# Substitutions in a nanobody against an Eggerthellaceae response regulator

The target is a response regulator transcription factor from Eggerthellaceae, possibly just one domain of it. The binder is a nanobody, and both chains are numbered sequentially.

Target: MSAWKNLSLRRAEPPTQGGQSLETFIDQNLVAYGAARQLSKREAEVLRLVLLGKDNQNIATAMHLAPSTVKVHMHHILQKAERSNRKELIQDFWEFS

Starting nanobody: QVQLQESGGGLVQAGGSLRLSCAASGSLSRYNLMGWYRQAPGKQRELLASILNRRRTFYADSVKDRFTISRDNAKNTVYLQINSLKPEDTAVYYCNSYDLGGYGAPPEYWGQGTQVTVSS

The site is mostly helical, with the target's Ser21, Leu22 and Phe25 on one stretch and Lys87, Gln91, Trp94 and Glu95 on another. All structures and outcomes here are in silico predictions from a model, not measurements.

Each design is compared with the parent sequence, the best so far. Substituted residues are the binder's, and the partners they touch are the target's.

## Tyr98→His

This CDR3 substitution is predicted to be neutral. Tyrosine hydrogen-bonds to the backbone of Gly18 and Gly19 and touches Gly18 and Leu22. Histidine keeps only Leu22, so those bonds appear dispensable. The parent stays.

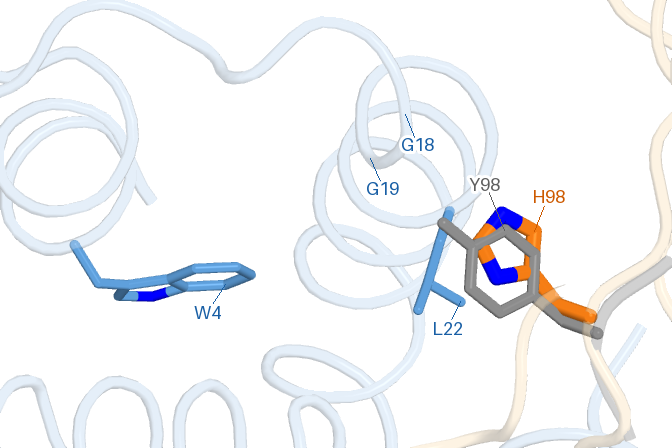
Tyr98→His near the target's Gly18, Gly19 and Leu22, with the old side chain gray, the new one orange and target residues blue. Here and below, any dashes link polar atoms that lie close in one sampled model; the text goes by what most predictions agree on, which may be fewer bonds.

## Tyr103→Gln

Predicted binding is stronger with glutamine in this CDR3 position. Tyrosine lies against Lys87, while glutamine also reaches Ile90, and the binder's Tyr31 gains contact with Trp94. A less bulky side chain may settle more easily against this helix. Gln103 joins the parent sequence.

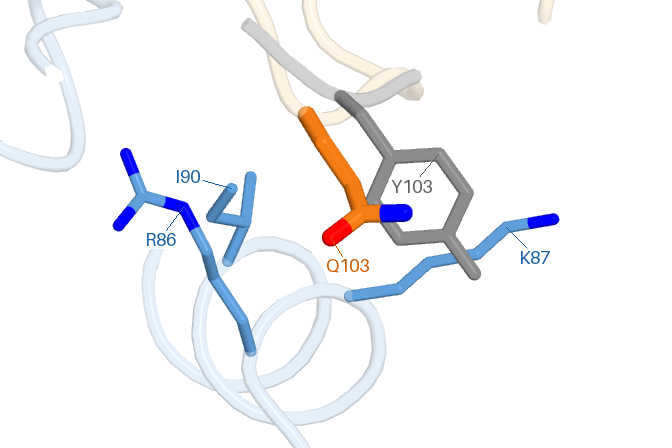
Tyr103→Gln beside the target's Arg86, Lys87 and Ile90.

## Leu33→Asp

Aspartate here in CDR1 is predicted to be severely damaging. Leucine rests against Leu22 and Phe25, whereas the model cannot place the variant reliably. Burying a charge against these hydrophobic residues is probably costly. Leu33 stays.

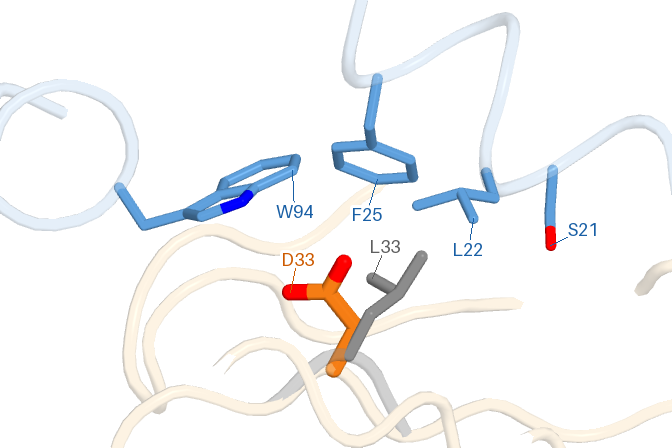
Leu33→Asp laid onto the parent's pose, near the target's Leu22 and Phe25.

## Leu100→Val

Shortening this CDR3 side chain is predicted to stabilize the complex. Both residues touch Trp94, but valine adds a hydrogen bond to it from its own backbone, perhaps because the loop can approach more closely. The binder's Tyr37 and Arg56 also gain bonds to the target's backbone, though its Tyr31 loses Trp94. Val100 is carried forward.

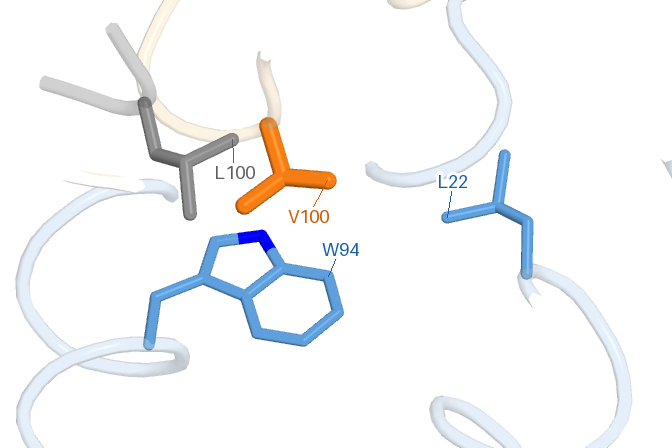
Leu100→Val near the target's Leu22 and Trp94.

## Tyr31→Ser and Gln103→Gly

This design is less likely to bind, by the model. In CDR1, Tyr31 contacts Gln91 and Glu95 and hydrogen-bonds to the latter, while serine only grazes Trp94. Glycine likewise gives up most of glutamine's contact with Lys87 and Ile90. Either loss could be responsible, and neither substitution is kept.

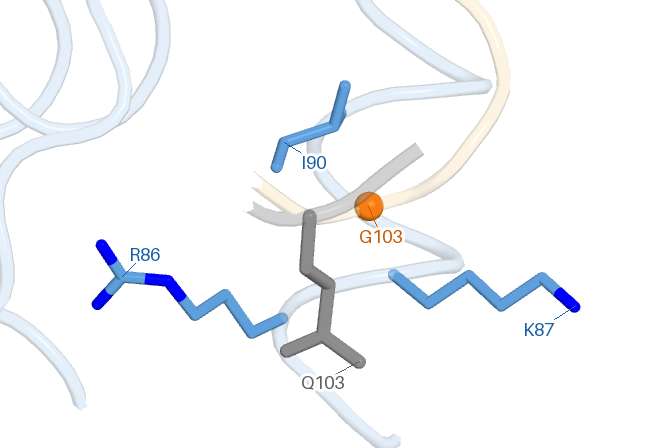
Gln103→Gly near the target's Arg86, Lys87 and Ile90.

## Arg56→Asn and Ala105→Val

Together these are predicted to be beneficial. In CDR2, asparagine preserves arginine's Phe25 contact and Asn29 hydrogen bond, but drops its bonds to the backbone of Trp94 and Phe96. The binder's nearby Leu52 and Asn53 now engage Ser97. In CDR3, residue 105 just brushes the target's Leu52 and Gly53, before and after. The credit cannot be divided, and both enter the parent sequence.

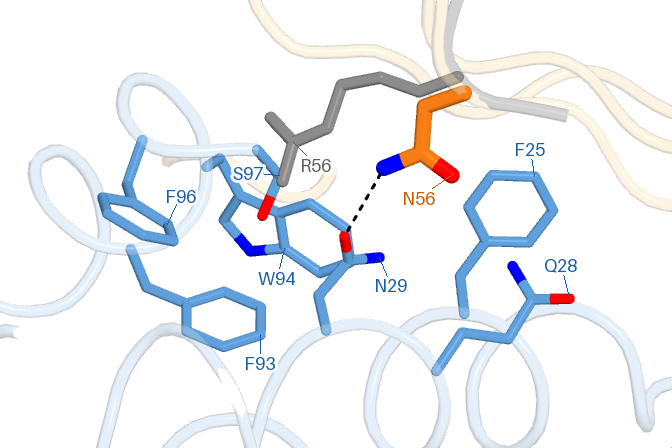
Arg56→Asn among the target's Phe25, Asn29, Trp94, Phe96 and Ser97.

## Leu33→Val

Predicted binding is weaker. Valine keeps Phe25 but trades Leu22 for Trp94, the binder shifts, and its Tyr37 loses a bond to the backbone of Ser21. Being hydrophobic seems insufficient here without the right shape. Leucine remains.

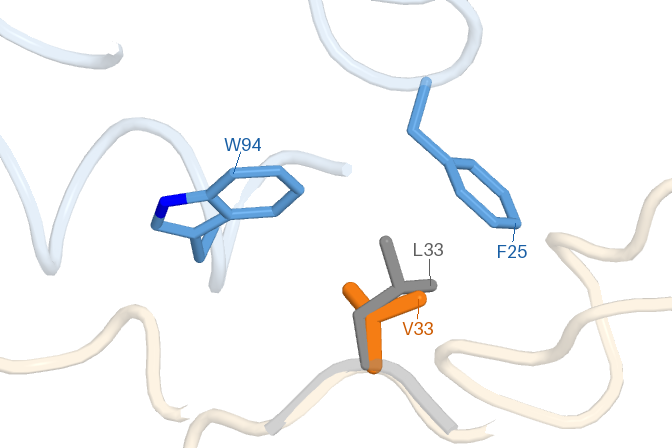
Leu33→Val near the target's Phe25 and Trp94, with the parent laid onto the new pose.

## Tyr98→His in the updated parent

The substitution is again predicted to be tolerated. Histidine gives up the bond to Gly19's backbone and holds on to Leu22, while the binder's Asn56 gains a bond to Gln28. The parent is unchanged.

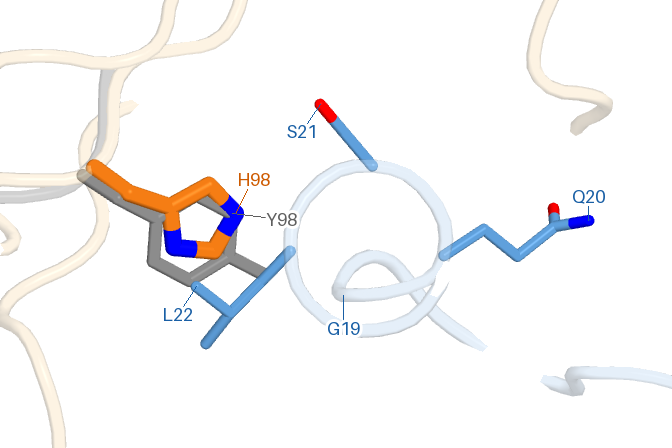
Tyr98→His beside the target's Gly19, Ser21 and Leu22.

## Tyr31→Asp

This design is far less likely to bind, by the model. Tyrosine spreads across Gln91, Trp94 and Glu95, but aspartate yields no dependable binding arrangement. Losing the ring and setting a negative charge beside Glu95 could both contribute. Tyr31 is retained.

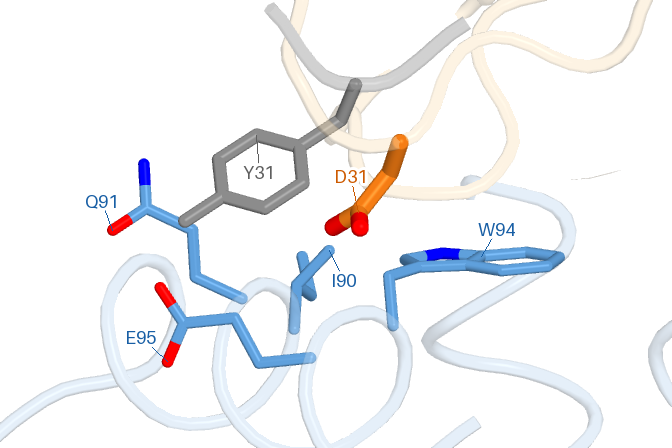
Tyr31→Asp laid onto the parent's pose, near the target's Gln91, Trp94 and Glu95.

## Tyr31→Phe

Predicted binding is about the same. Phenylalanine keeps the contacts with Gln91, Trp94 and Glu95 but has no hydroxyl to bond to Glu95. The binder's Tyr37 and Tyr98 gain bonds to Gly18's backbone. The ring appears to matter more than the hydroxyl, and the parent stays.

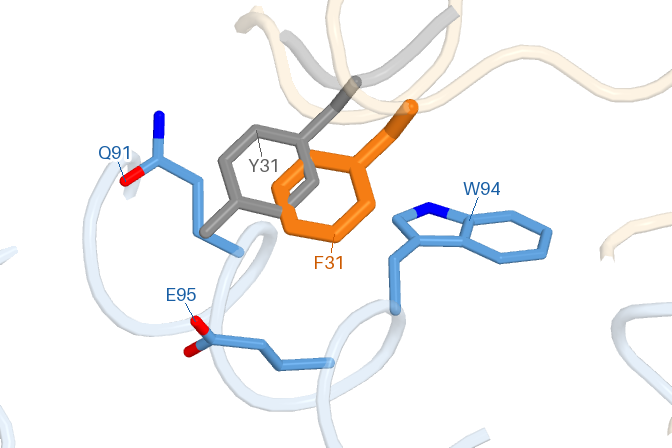
Tyr31→Phe against the target's Gln91, Trp94 and Glu95.

## Thr57→Leu and Glu108→Leu

The pair is predicted to be neutral. Residue 57 in CDR2 skims Phe25 and Gln28 in either form, and residue 108 in CDR3 swaps a faint contact with Gly19 for one with Gly18. Both probably lie too far out to bury much hydrophobic surface. Neither is adopted.

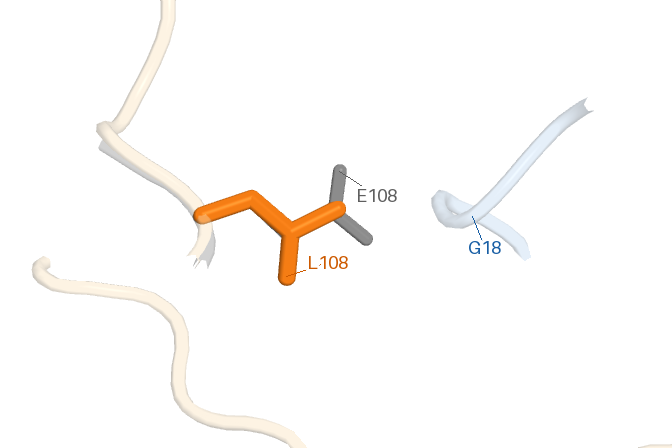
Glu108→Leu near the target's Gly18, with the parent laid onto the new pose.

## Leu33→Met and Gly104→Leu

This combination is predicted to destabilize the complex greatly. Methionine adds Trp94 to leucine's partners, Leu22 and Phe25. In CDR3, Gly104 scarcely meets Gly53, while its replacement leans on Arg86. The binder shifts, losing its Ser97 contacts and Val100's bond to Trp94. Added bulk at either position might displace it, and both substitutions are dropped.

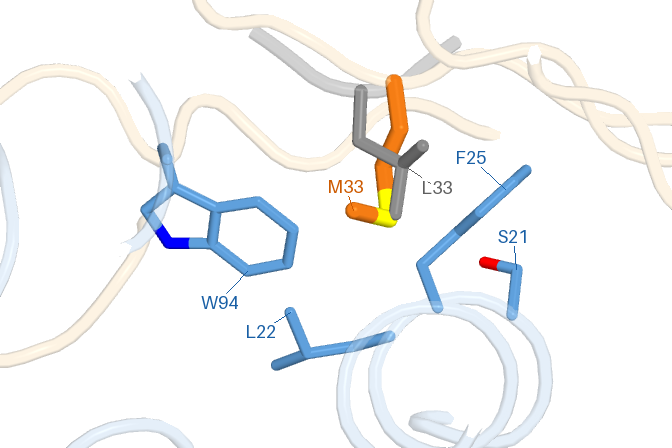
Leu33→Met among the target's Leu22, Phe25 and Trp94.

## Gln103→Val

Valine is predicted to be advantageous. It touches Arg86 and Lys87, as glutamine does in the parent, so the partners alone do not explain the gain. Elsewhere, the binder's Asn56 bonds to Gln28 and its Gly101 backbone to Gln91. A compact, branched side chain may help seat the loop. Val103 enters the parent sequence.

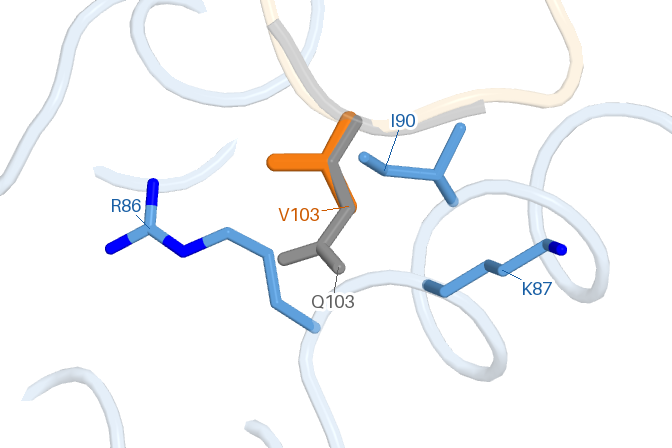
Gln103→Val beside the target's Arg86, Lys87 and Ile90.

## Leu52→Ile and Tyr98→His

These substitutions are predicted to be tolerated together. In CDR2, isoleucine keeps leucine's contacts with Phe25, Trp94 and Ser97. Histidine once more retains Leu22 without the Gly19 bond. The hydrophobic contacts at both positions survive, which may explain the tolerance. The parent stands.

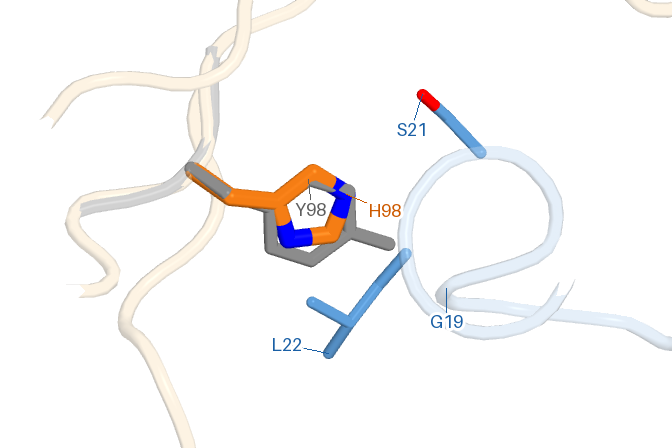
Tyr98→His near the target's Gly19 and Leu22, with the parent laid onto the new pose.

## Val105→Pro

Predicted binding hardly changes. Both residues rest against Gly53, suggesting that this part of CDR3 accepts proline's constrained backbone without profiting from it. Valine stays.

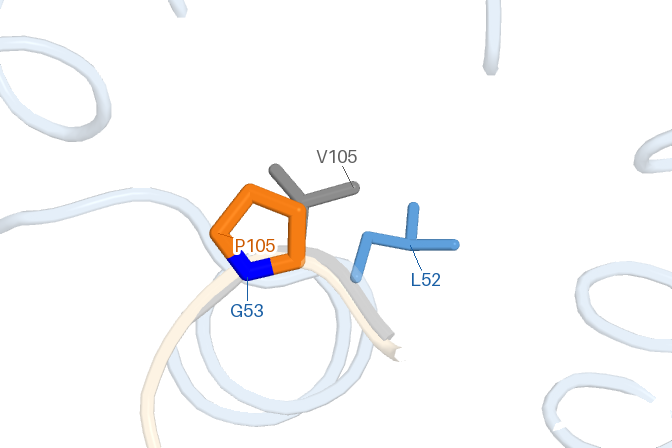
Val105→Pro beside the target's Leu52 and Gly53.

## Pro106→His

This CDR3 substitution is predicted to be strongly deleterious. Proline lies against Leu22, whereas histidine instead hydrogen-bonds to the backbone of Leu51. Other contacts rearrange, and the binder's Tyr37 loses its bond to Ser21. The new bond apparently cannot replace proline's nonpolar contact or its stiffening of the loop. Pro106 is kept.

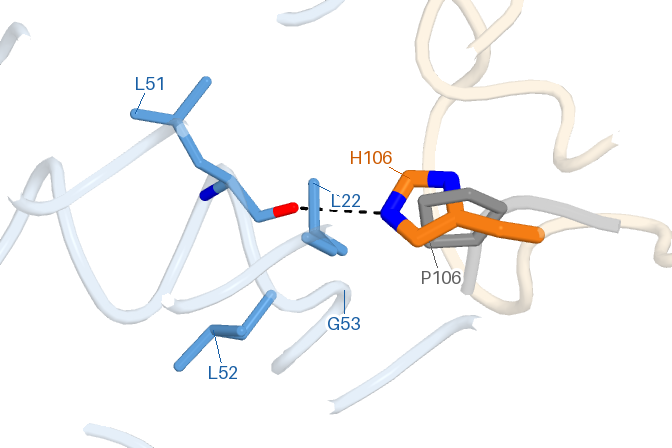
Pro106→His near the target's Leu22 and Leu51.

## Leu52→Met

Methionine is predicted to be neutral. It loses leucine's contact with Ser97 but still meets Phe25 and Trp94, so this aromatic patch seems to accept several hydrophobic shapes. The parent keeps leucine.

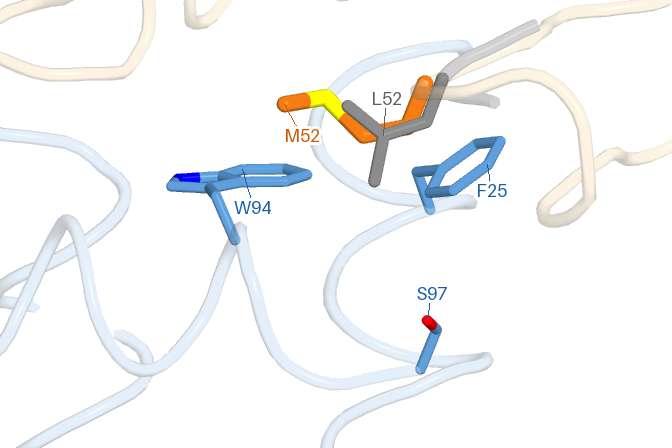
Leu52→Met near the target's Phe25, Trp94 and Ser97.

## The resulting design

The best design carries Arg56→Asn, Leu100→Val, Tyr103→Val and Ala105→Val. Its predicted binding is far stronger than that of the starting nanobody, and the model is confident of its interface.

Final nanobody: QVQLQESGGGLVQAGGSLRLSCAASGSLSRYNLMGWYRQAPGKQRELLASILNRRNTFYADSVKDRFTISRDNAKNTVYLQINSLKPEDTAVYYCNSYDVGGVGVPPEYWGQGTQVTVSS

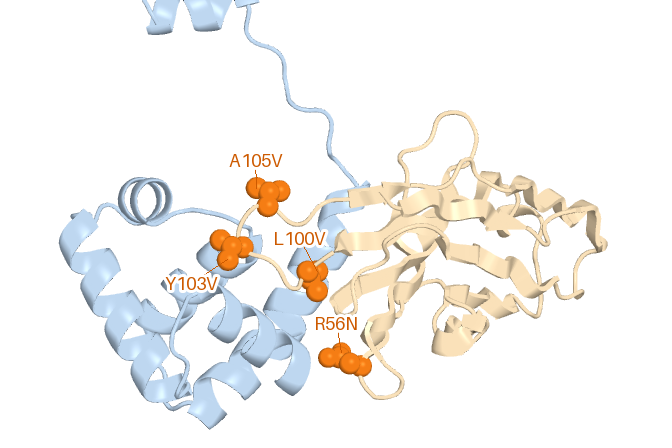
The final complex, with the target pale blue, the binder pale orange and side chains that differ from the start as orange spheres.

## What this target wants from a binder

The predictions favor hydrophobic coverage of the target's Leu22, Phe25 and Trp94. On the binder, that means leucine at 33, proline at 106 and a hydrophobic residue at 52, where several shapes serve. Position 31 suits an aromatic ring against the target's Gln91 and Glu95.

In CDR3, the model prefers compact valines at 100, against the target's Trp94, and at 103, against its Arg86 and Lys87. The binder's Asn56 supplies hydrogen bonds to the target's Gln28 and Asn29, though its predicted benefit is seen only together with Val105. Position 98 can be tyrosine or histidine, both of which reach the target's Leu22.

The predictions argue against aspartate at binder positions 31 or 33, valine at 33 and histidine at 106. They also disfavor shrinking 31 and 103 together, or enlarging 33 and 104 together. A new contact is of little use if the existing fit is lost in making it.